User: What chemical problem does a binder face on the ferrous iron transporter FeoA-like domain-containing protein from Anaerocolumna?

Model: The site combines exposed strand backbone, which offers hydrogen bonds, with greasy side chains and a charged rim. A binder has to cover the greasy part while satisfying the polar groups around it. The structures and outcomes discussed here all come from computation, and no affinity is measured.

User: The binder is an antibody Fv, numbered sequentially along each chain.

The target sequence is: MSLALAGIGETRVIVDFTGKDEIKRHLQDMGFVKGESVKLLSENESGLILLVKGVRVAINKGLASKIMVA

The starting design is: VH: QVQLVQSGGGVVQPRRSLRLSCAASGFTFSEYEMHWVRQAPGKGLEWVAVIRYDESKKYYADSVKGRFTVSRDNSKNTLYLQMNSLRAEDTSVYYCARFQLYIDLDGYYSLRADTWGQGTLVTVSS VL: QPVLTQPPSASGSPGQRVTISCSGSSSNIGRNSVNWYQQLPGTAPKLLIYSNNKRASGVPDRFSGSKSGTSASLAISGLQSEDEAVYYCAALEGEGGAYVVFGGGTKLTVL

Predicted starting complex, target first:
């Protein structure tokens, strides 16, 4: 399912990215790769707030919709 | 309300030690990486150190490596900077800051210091 | 020495436009977004611009930012006396966001 649809407090695992290859490469450079765990902490007007590898990351909601999780 | 309240500064002789504290409130401290940034009188900002949420990763500026230790106590929502072997050039206002990593629509990263402590003056003077 | 290069000072009269440059390298500005901080006299820095060109909450639209290659610019239009401050650019250094590098700061004087 899309990361943008995950519930607050849920931990999911990245399984795919359906966006442009250049953007996928930028995400991979920060460790947003298949198999990585992501916890959804909150949501606001700026996007989704995630915990990944112990780092709090704010991500654009449109970009989050292209990150597939299980 | 998100706050960082600092303490522990003062005047100290060279080669002595000092510990700075930064108490956090209004957010889930255990989920943030925390940074120290300093500013010498009349000078610019200098990044000093970062600690991940669980102390798994710590990084230091070359100017303080081996002398300063960043730490945190997540049960007390407190960030620390242990400063050993202090030198005159360590004289600065020290800020703790909450940084947050952002990823925009085109996948570019920015690391934002959205909350700063009030600053703590450390003067190293003989 | 600061990793990012800024002019040490800038000035303008009320109502004018001023720009502040920030020069970096491929390992910082070239691959990562630029933030700008405003530091009013006697206060902690405050986030002004993030993600190269987006204004932080409460920042008037007369502040704008841009990035091209390994350089960035902060523009302030309609200059006001309360804009007198030191402005810092900052960016992640390297891959993985290990640490932040700052510019040396630009002291803006409103004449």
């Amino acid at each position: 399912m899309s990361l943008a649809l995950a519930g607050i407090g849920e931990t999911r695992v990245i399984v795919d990215f359906t966006g442009k290859d250049e953007i996928k490469r930028h995400l991979q450079d920060m460790g947003f790769v298949k198999g990585e765990s992501v916890k959804l902490l909150s949501e606001n007007e700026s996007g989704l707030i995630l915990l990944v590898k112990g780092v709090r990351v704010a991500i654009n909601k449109g970009l989050a919709s292209k990150i597939m999780v299980a | 309300q998100v706050q960082l309240v600092q303490s522990g500064g003062g005047v100290v002789q060279p080669r002595r030690s000092l510990r700075l504290s930064c108490a956090a409130s209004g957010f889930t401290f255990s989920e943030y990486e925390m940074h120290w940034v300093r500013q010498a009188p009349g000078k610019g900002l200098e990044w000093v150190a970062v600690i991940r949420y669980d102390e798994s990763k710590k990084y230091y500026a070359d100017s303080v490596k081996g002398r300063f230790t960043v730490s945190r106590d997540n049960s007390k929502n407190t960030l620390y900077l242990q400063m050993n072997s202090l030198r005159a050039e360590d004289t600065s206002v020290y800020y703790c800051a909450r940084f947050q990593l952002y990823i925009d629509l085109d996948g570019y990263y920015s690391l934002r210091a959205d909350t700063w402590g009030q600053g703590t003056l450390v003067t190293v003077s003989s | 020495q600061p990793v990012l290069t800024q002019p040490p000072s800038a000035s303008g009269s009320p109502g004018q436009r001023v720009t502040i440059s920030c020069s970096g390298s491929s390992s910082n500005i070239g691959r990562n977004s630029v933030n700008w901080y405003q530091q009013l006299p006697g206060t902690a820095p405050k986030l002004l611009i993030y993600s190269n060109n987006k204004r932080a909450s409460g920042v008037p639209d007369r502040f704008s930012g841009s990035k091209s290659g390994t350089s960035a610019s902060l523009a302030i239009s309609g200059l006001q006396s309360e804009d007198e401050a030191v402005y810092y650019c900052a960016a992640l250094e390297g891959e993985g966001g290990a640490y932040v590098v700052f510019g040396g700061g630009t002291k803006l004087t409103v004449l």

How do they meet?

Model: Mostly through heavy-chain CDR-H3. Its L101 and I103 pair backbone to backbone with target A58, I103 also bonds to target N60, and Y108 and Y109 lie against the helix bearing target H26. This design is the first template, the best so far, against which a variant is judged.

User: The first round combines heavy-chain Y102V and I103T with light-chain G96D. Should it bind worse than the template?

Model: Yes, it is predicted to be far worse, with no reliable pose. In the template, heavy-chain Y102 rests on target A58, I103 nestles among target L27, F32, V57 and I59, and light-chain G96 grazes target D29 and M30. A hydroxyl in a greasy pocket or an acid beside an acid could hurt, but the substitutions cannot be separated.

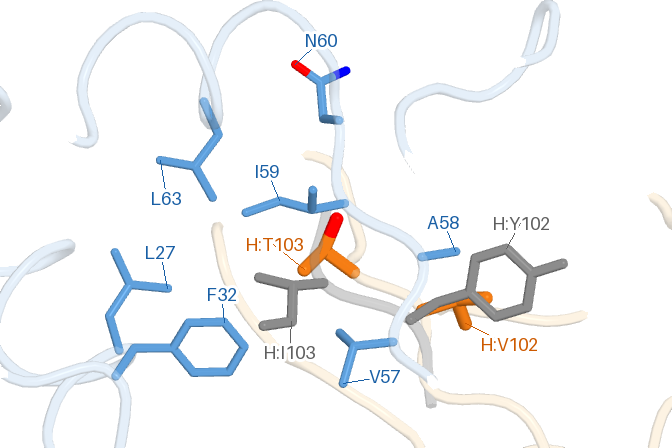
Heavy-chain Y102V and I103T overlaid on the template pose near target F32, V57 and A58, with old side chains gray, new ones orange and target residues blue. The close-ups each come from a single predicted structure, whose polar contacts are dashed; some don't hold up in repeat predictions, and the text doesn't count them.

User: Would you keep or drop heavy-chain G107L?

Model: Drop it; predicted binding suffers badly. This CDR-H3 glycine only skims target I23, H26 and L63, and with leucine the complex has no dependable placement. There may be too little room for a side chain.

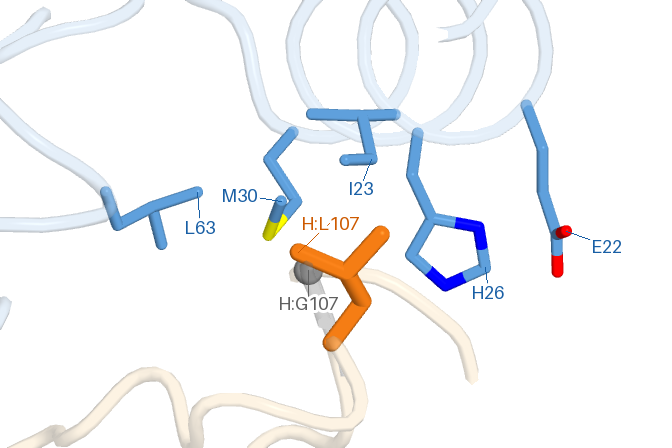
Heavy-chain G107L near target I23, H26 and L63.

User: Is binding worse or better with heavy-chain G107T?

Model: Much worse, in the prediction. Threonine is smaller and more polar than leucine, yet it too leaves the pose uncertain. Its branching could restrict a loop that needs glycine's freedom.

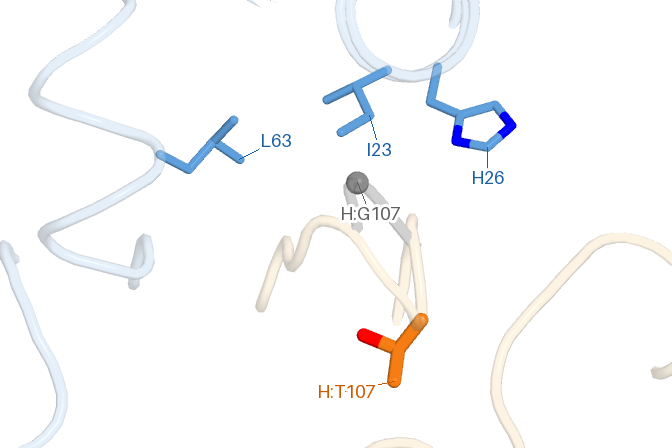
Heavy-chain G107T overlaid on the template pose near target I23, H26 and L63.

User: Should heavy-chain Y102R bind worse than the template?

Model: Yes, far worse by computation. The ring covering target A58 gives way to a flexible, charged chain, and no trustworthy pose emerges. A flat, uncharged surface probably suits that small methyl group better.

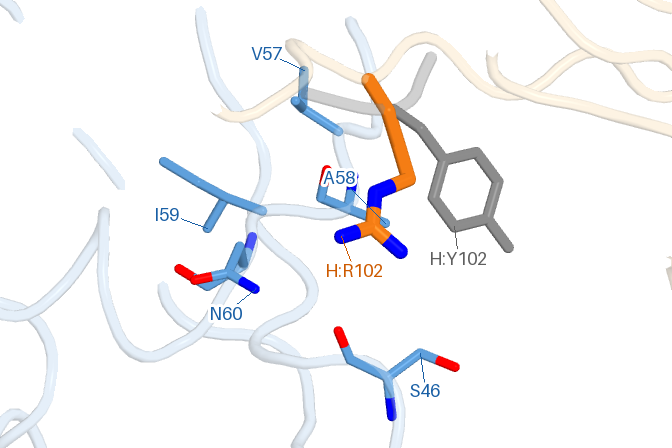
Heavy-chain Y102R overlaid on the template pose near target S46, A58 and N60.

User: Keep or drop heavy-chain Y32K?

Model: Drop it; the predicted loss is large. This CDR-H1 tyrosine lies against target R56 and hydrogen-bonds to it. The lysine variant has no settled pose, plausibly because it replaces that partner with a repelling positive charge.

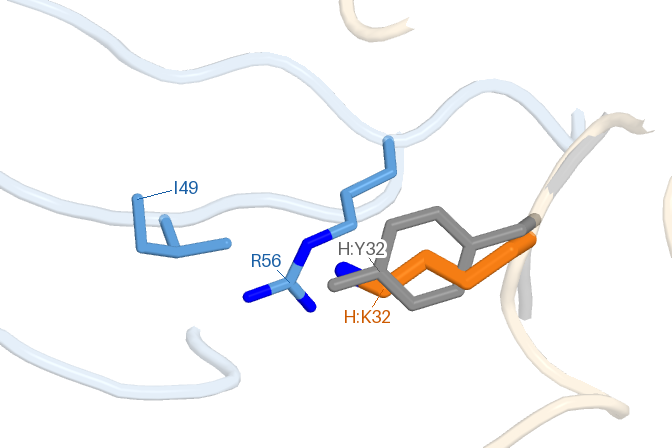
Heavy-chain Y32K overlaid on the template pose near target I49 and R56.

User: Worse or better with heavy-chain G107N?

Model: Far worse in the model, again without a reliable pose. Asparagine tolerates some backbone angles typical of glycine, but fares like leucine and threonine. I infer that this spot beside the target's helices needs glycine's small size, its flexibility or both.

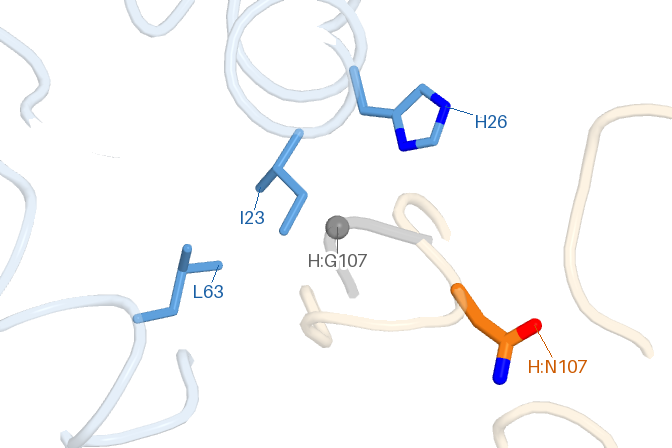
Heavy-chain G107N overlaid on the template pose near target I23, H26 and L63.

User: Should heavy-chain R52K and L105G with light-chain E95D bind worse?

Model: No, predicted binding is about the same. Heavy-chain K52 loses arginine's contact with target V55, and G105 only brushes a surface where leucine covered target N60, G62 and L63. Heavy-chain I103 also loses its backbone bond to target N60.

In return, the shorter light-chain D95 no longer crowds target D29 with a like charge, while heavy-chain Y53 reaches target R56 and I103 reaches target M30. Gains and losses may cancel, and the template stays.

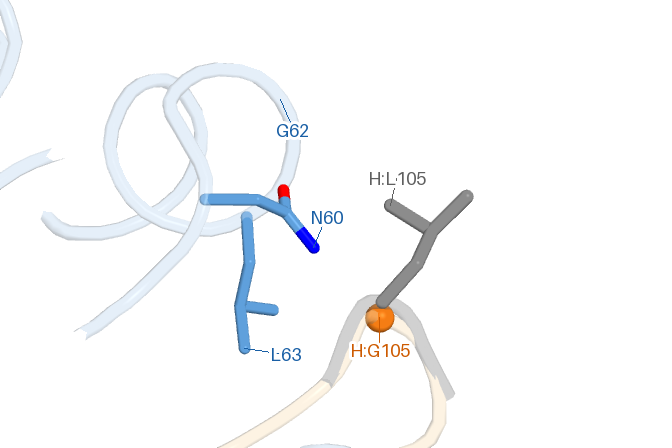
Heavy-chain L105G near target N60, G62 and L63.

User: Would you keep heavy-chain E31G, Y102L and D106N together, or drop them?

Model: Drop them; computed binding falls sharply and the pose is uncertain. In the template, E31 lightly touches the area around target R56, Y102 covers target A58, and D106 makes a backbone hydrogen bond to target H26. Losing the ring is a suspect, but so is removing the acids.

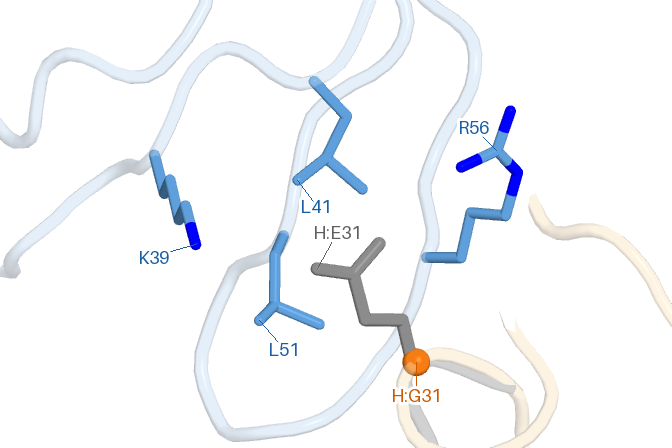
Heavy-chain E31G overlaid on the template pose near target L41, L51 and R56.

User: Is binding worse or better with heavy-chain Q100E and Y109F plus light-chain A98Y?

Model: Far better, as predicted, and this becomes the template. Heavy-chain Q100 hydrogen-bonded to target R56; E100 forms a salt bridge with it and touches target A58. Heavy-chain F109 gives up tyrosine's bonds to the backbone of target H26 and L27 and settles against target M30 and F32. Light-chain Y98 reaches target V55, where alanine had no lasting contact.

Elsewhere, heavy-chain R112 bonds to target S46, I103 reaches target L63, and D106 loses its bond to target H26. Light-chain E95 is no longer close to target D29. Better charge pairing and greasy coverage are plausible reasons, but no single substitution can claim the gain.

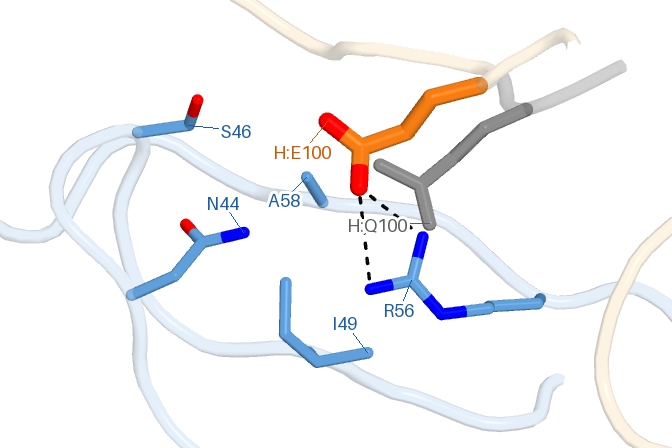
Heavy-chain Q100E near target N44, S46, R56 and A58.

User: Should heavy-chain E31D bind worse than this template?

Model: No, it is expected to bind about equally, so the template stands. Glutamate grazed target L41 and R56; aspartate keeps the charge and makes a backbone hydrogen bond to R56. Heavy-chain D106 also regains its bond to target H26. The contacts don't explain why these additions bring no gain.

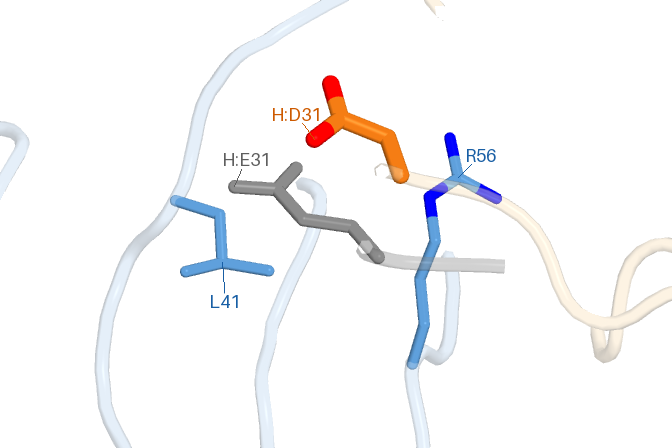
Heavy-chain E31D near target L41 and R56.

User: Keep or drop heavy-chain Y102P with light-chain L92F and Y98L?

Model: Drop it; modelled binding is far worse, with no dependable pose. Heavy-chain Y102 had covered target S46, A58 and N60, while light-chain L92 skimmed target M30 and Y98 met target V55. Proline could distort the backbone between the strand-pairing residues, though either light-chain substitution may contribute.

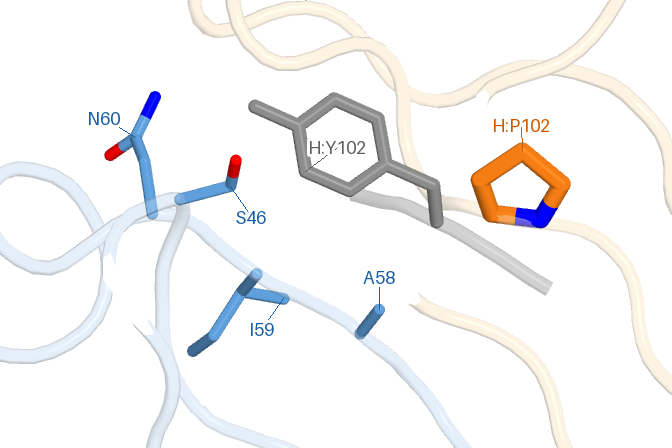
Heavy-chain Y102P near target S46, A58 and N60.

User: Worse or better with heavy-chain E100N, L101M and L105W?

Model: Much worse, by prediction. Neutral, shorter N100 loses the salt bridge and scarcely reaches target R56. M101 keeps the backbone bond to target A58 and adds target V55 to its V57 contact. W105 hydrogen-bonds to target N60 but leaves L63, and heavy-chain R112 lets go of target S46. The lost charge is a plausible cause, though it is not tested alone.

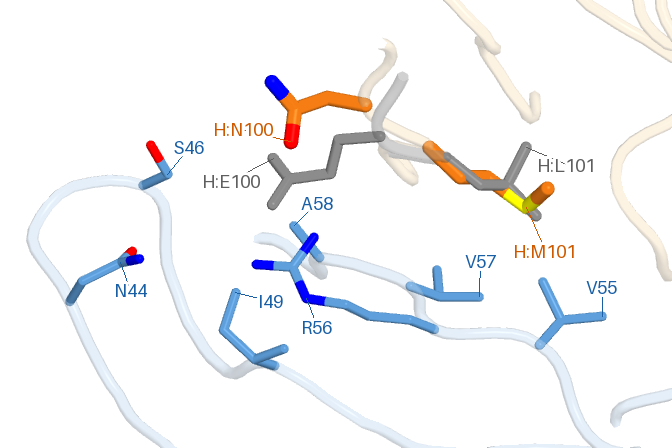
Heavy-chain L101M and E100N near target R56, V57 and A58.

User: Should light-chain G97F bind worse than the template?

Model: No, it is predicted to bind better and becomes the template. This CDR-L3 glycine had no stable contact, whereas phenylalanine lies against target M30, K53 and V55. The ring probably helps by burying exposed nonpolar surface, perhaps including the lysine's hydrocarbon stem. Heavy-chain D106 also recovers its bond to target H26.

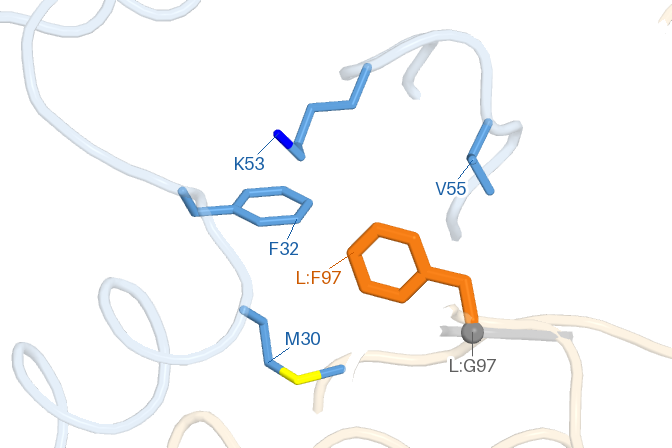
Light-chain G97F near target M30, K53 and V55.

User: Would you keep or drop heavy-chain I103L, D104S and L105I?

Model: Either way; predicted binding hardly shifts, and the template is retained. L103 preserves the backbone bonds and stays in the pocket, trading target V57 for L27. S104, like aspartate, only brushes target N60 and L63, while I105 keeps N60 but leaves G62 and L63.

Heavy-chain F109 loses touch with target L27, and E100 exchanges its salt bridge for a hydrogen bond to target N44. That bridge therefore seems replaceable.

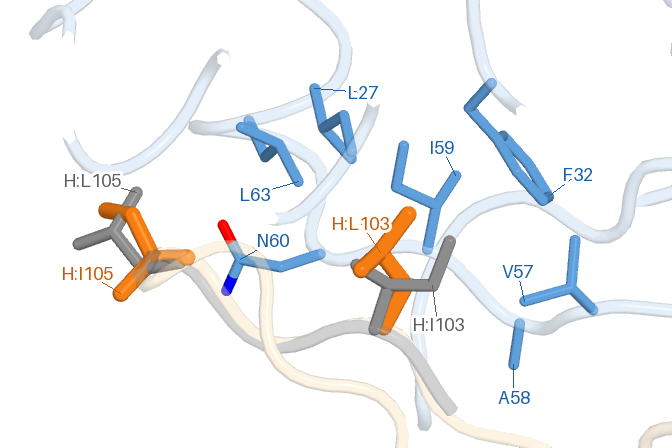
Heavy-chain I103L and L105I near target L27, F32, I59 and N60.

User: Is binding worse or better with heavy-chain Y102F?

Model: Neither; the prediction is essentially unchanged, as is the template. Phenylalanine covers the same target S46, A58 and N60, and heavy-chain R52 gains contact with target G54. Since every non-aromatic replacement appeared in a much weaker-ranked variant, the ring seems to matter and the hydroxyl does not.

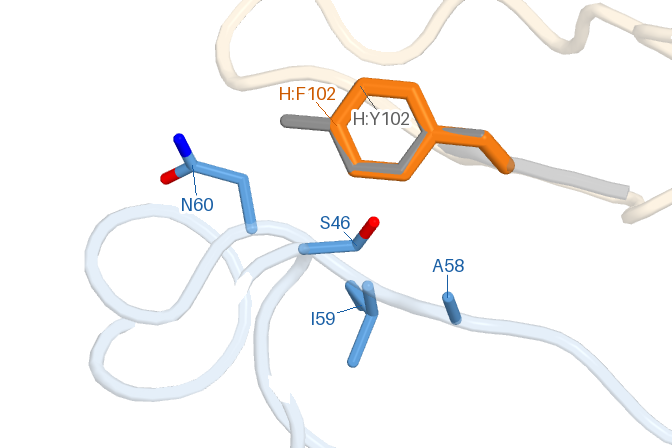
Heavy-chain Y102F near target S46, A58 and N60.

User: Should heavy-chain I103Y bind worse?

Model: Yes, the computed drop is large. Tyrosine reaches target L27 and retains I59 and L63, but loses F32, V57 and the backbone bond to N60. Heavy-chain L105, D106 and F109 lose contacts too, although G107 gains a backbone bond to target H26. The bulky, polar-tipped ring probably fits the pocket poorly and displaces the loop.

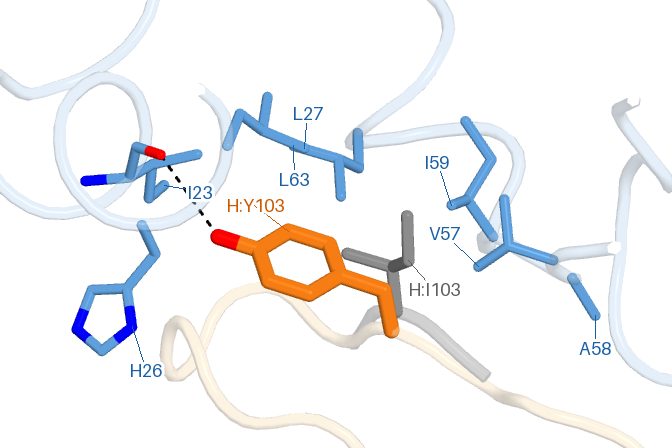
Heavy-chain I103Y near target L27, V57, I59 and L63.

User: Keep or drop light-chain N32V?

Model: Keep it; predicted binding improves, making it the template. The CDR-L1 asparagine only grazed target M30, while valine sits against it, and light-chain R31 gains a hydrogen bond to the backbone of target D29. A nonpolar neighbor likely suits methionine better than an amide does.

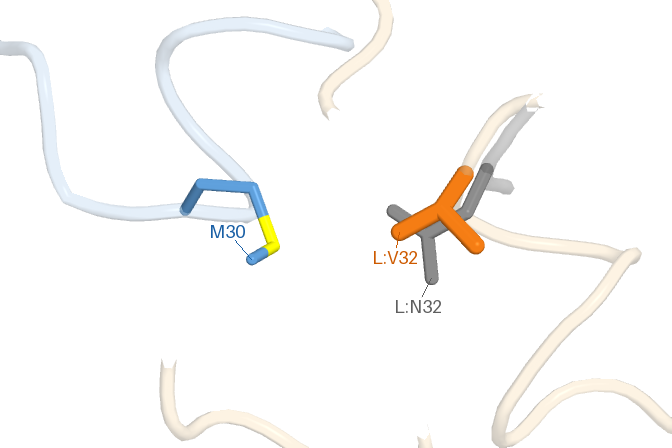
Light-chain N32V beside target M30.

User: Worse or better with heavy-chain E33D and I103V plus light-chain Y98D?

Model: Neither; modelled binding is about level, so these are not carried forward. Heavy-chain position 33 and light-chain position 98 make no lasting target contact before or after, so Y98 has already left target V55 in this template.

Heavy-chain V103 keeps its backbone bonds and target I59 and L63, but loses F32 and V57. Heavy-chain F109 picks up target V57, and D104 bonds to target N60 as L105 leaves it, which may compensate.

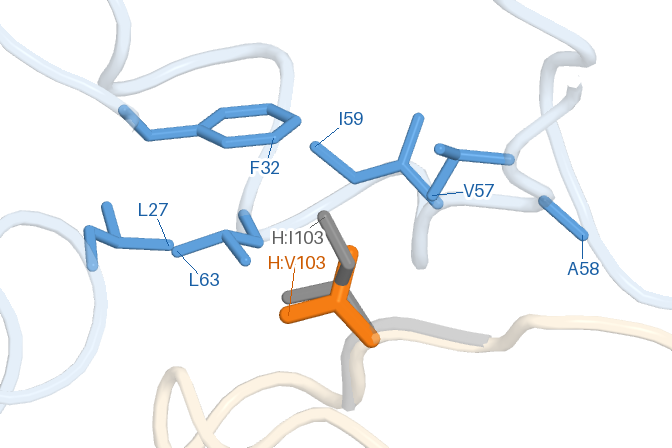
Heavy-chain I103V near target F32, V57, I59 and L63.

User: Which design is best overall?

Model: The one carrying heavy-chain Q100E and Y109F with light-chain N32V, G97F and A98Y. It has a confident modelled interface and is predicted to bind far better than the start.

Its sequence is: VH: QVQLVQSGGGVVQPRRSLRLSCAASGFTFSEYEMHWVRQAPGKGLEWVAVIRYDESKKYYADSVKGRFTVSRDNSKNTLYLQMNSLRAEDTSVYYCARFELYIDLDGYFSLRADTWGQGTLVTVSS VL: QPVLTQPPSASGSPGQRVTISCSGSSSNIGRVSVNWYQQLPGTAPKLLIYSNNKRASGVPDRFSGSKSGTSASLAISGLQSEDEAVYYCAALEGEGFYYVVFGGGTKLTVL

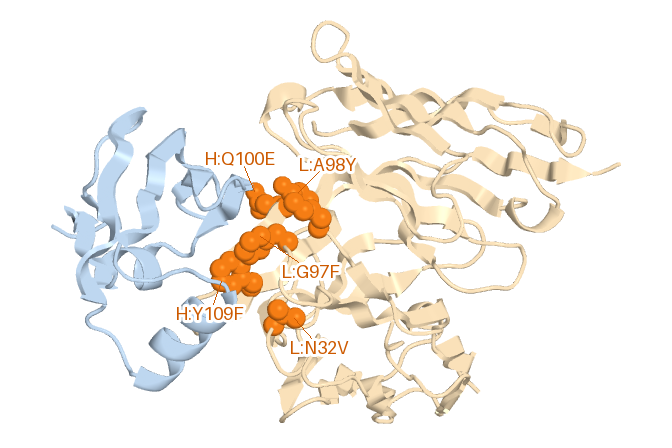
The whole final complex, with the target pale blue, the binder pale orange and side chains that differ from the start as orange spheres.

User: What does this target want from a binder?

Model: The predictions favor a CDR-H3 that pairs with the backbone at target A58 and N60 through heavy-chain positions 101 and 103. Position 103 suits an aliphatic side chain: isoleucine, with leucine or valine tolerated in combinations. Heavy-chain 102 favors an aromatic ring and 107 favors glycine, while 105 is more forgiving.

Around target M30, the predictions favor nonpolar cover from heavy-chain F109 and light-chain V32 and F97. Heavy-chain E100 fits the polar rim, bonding to target N44 and S46 in the final model, though its own contribution is never isolated.

They argue against lysine at heavy-chain 32 near target R56, arginine at 102, tyrosine at 103, and replacing the glycine at 107.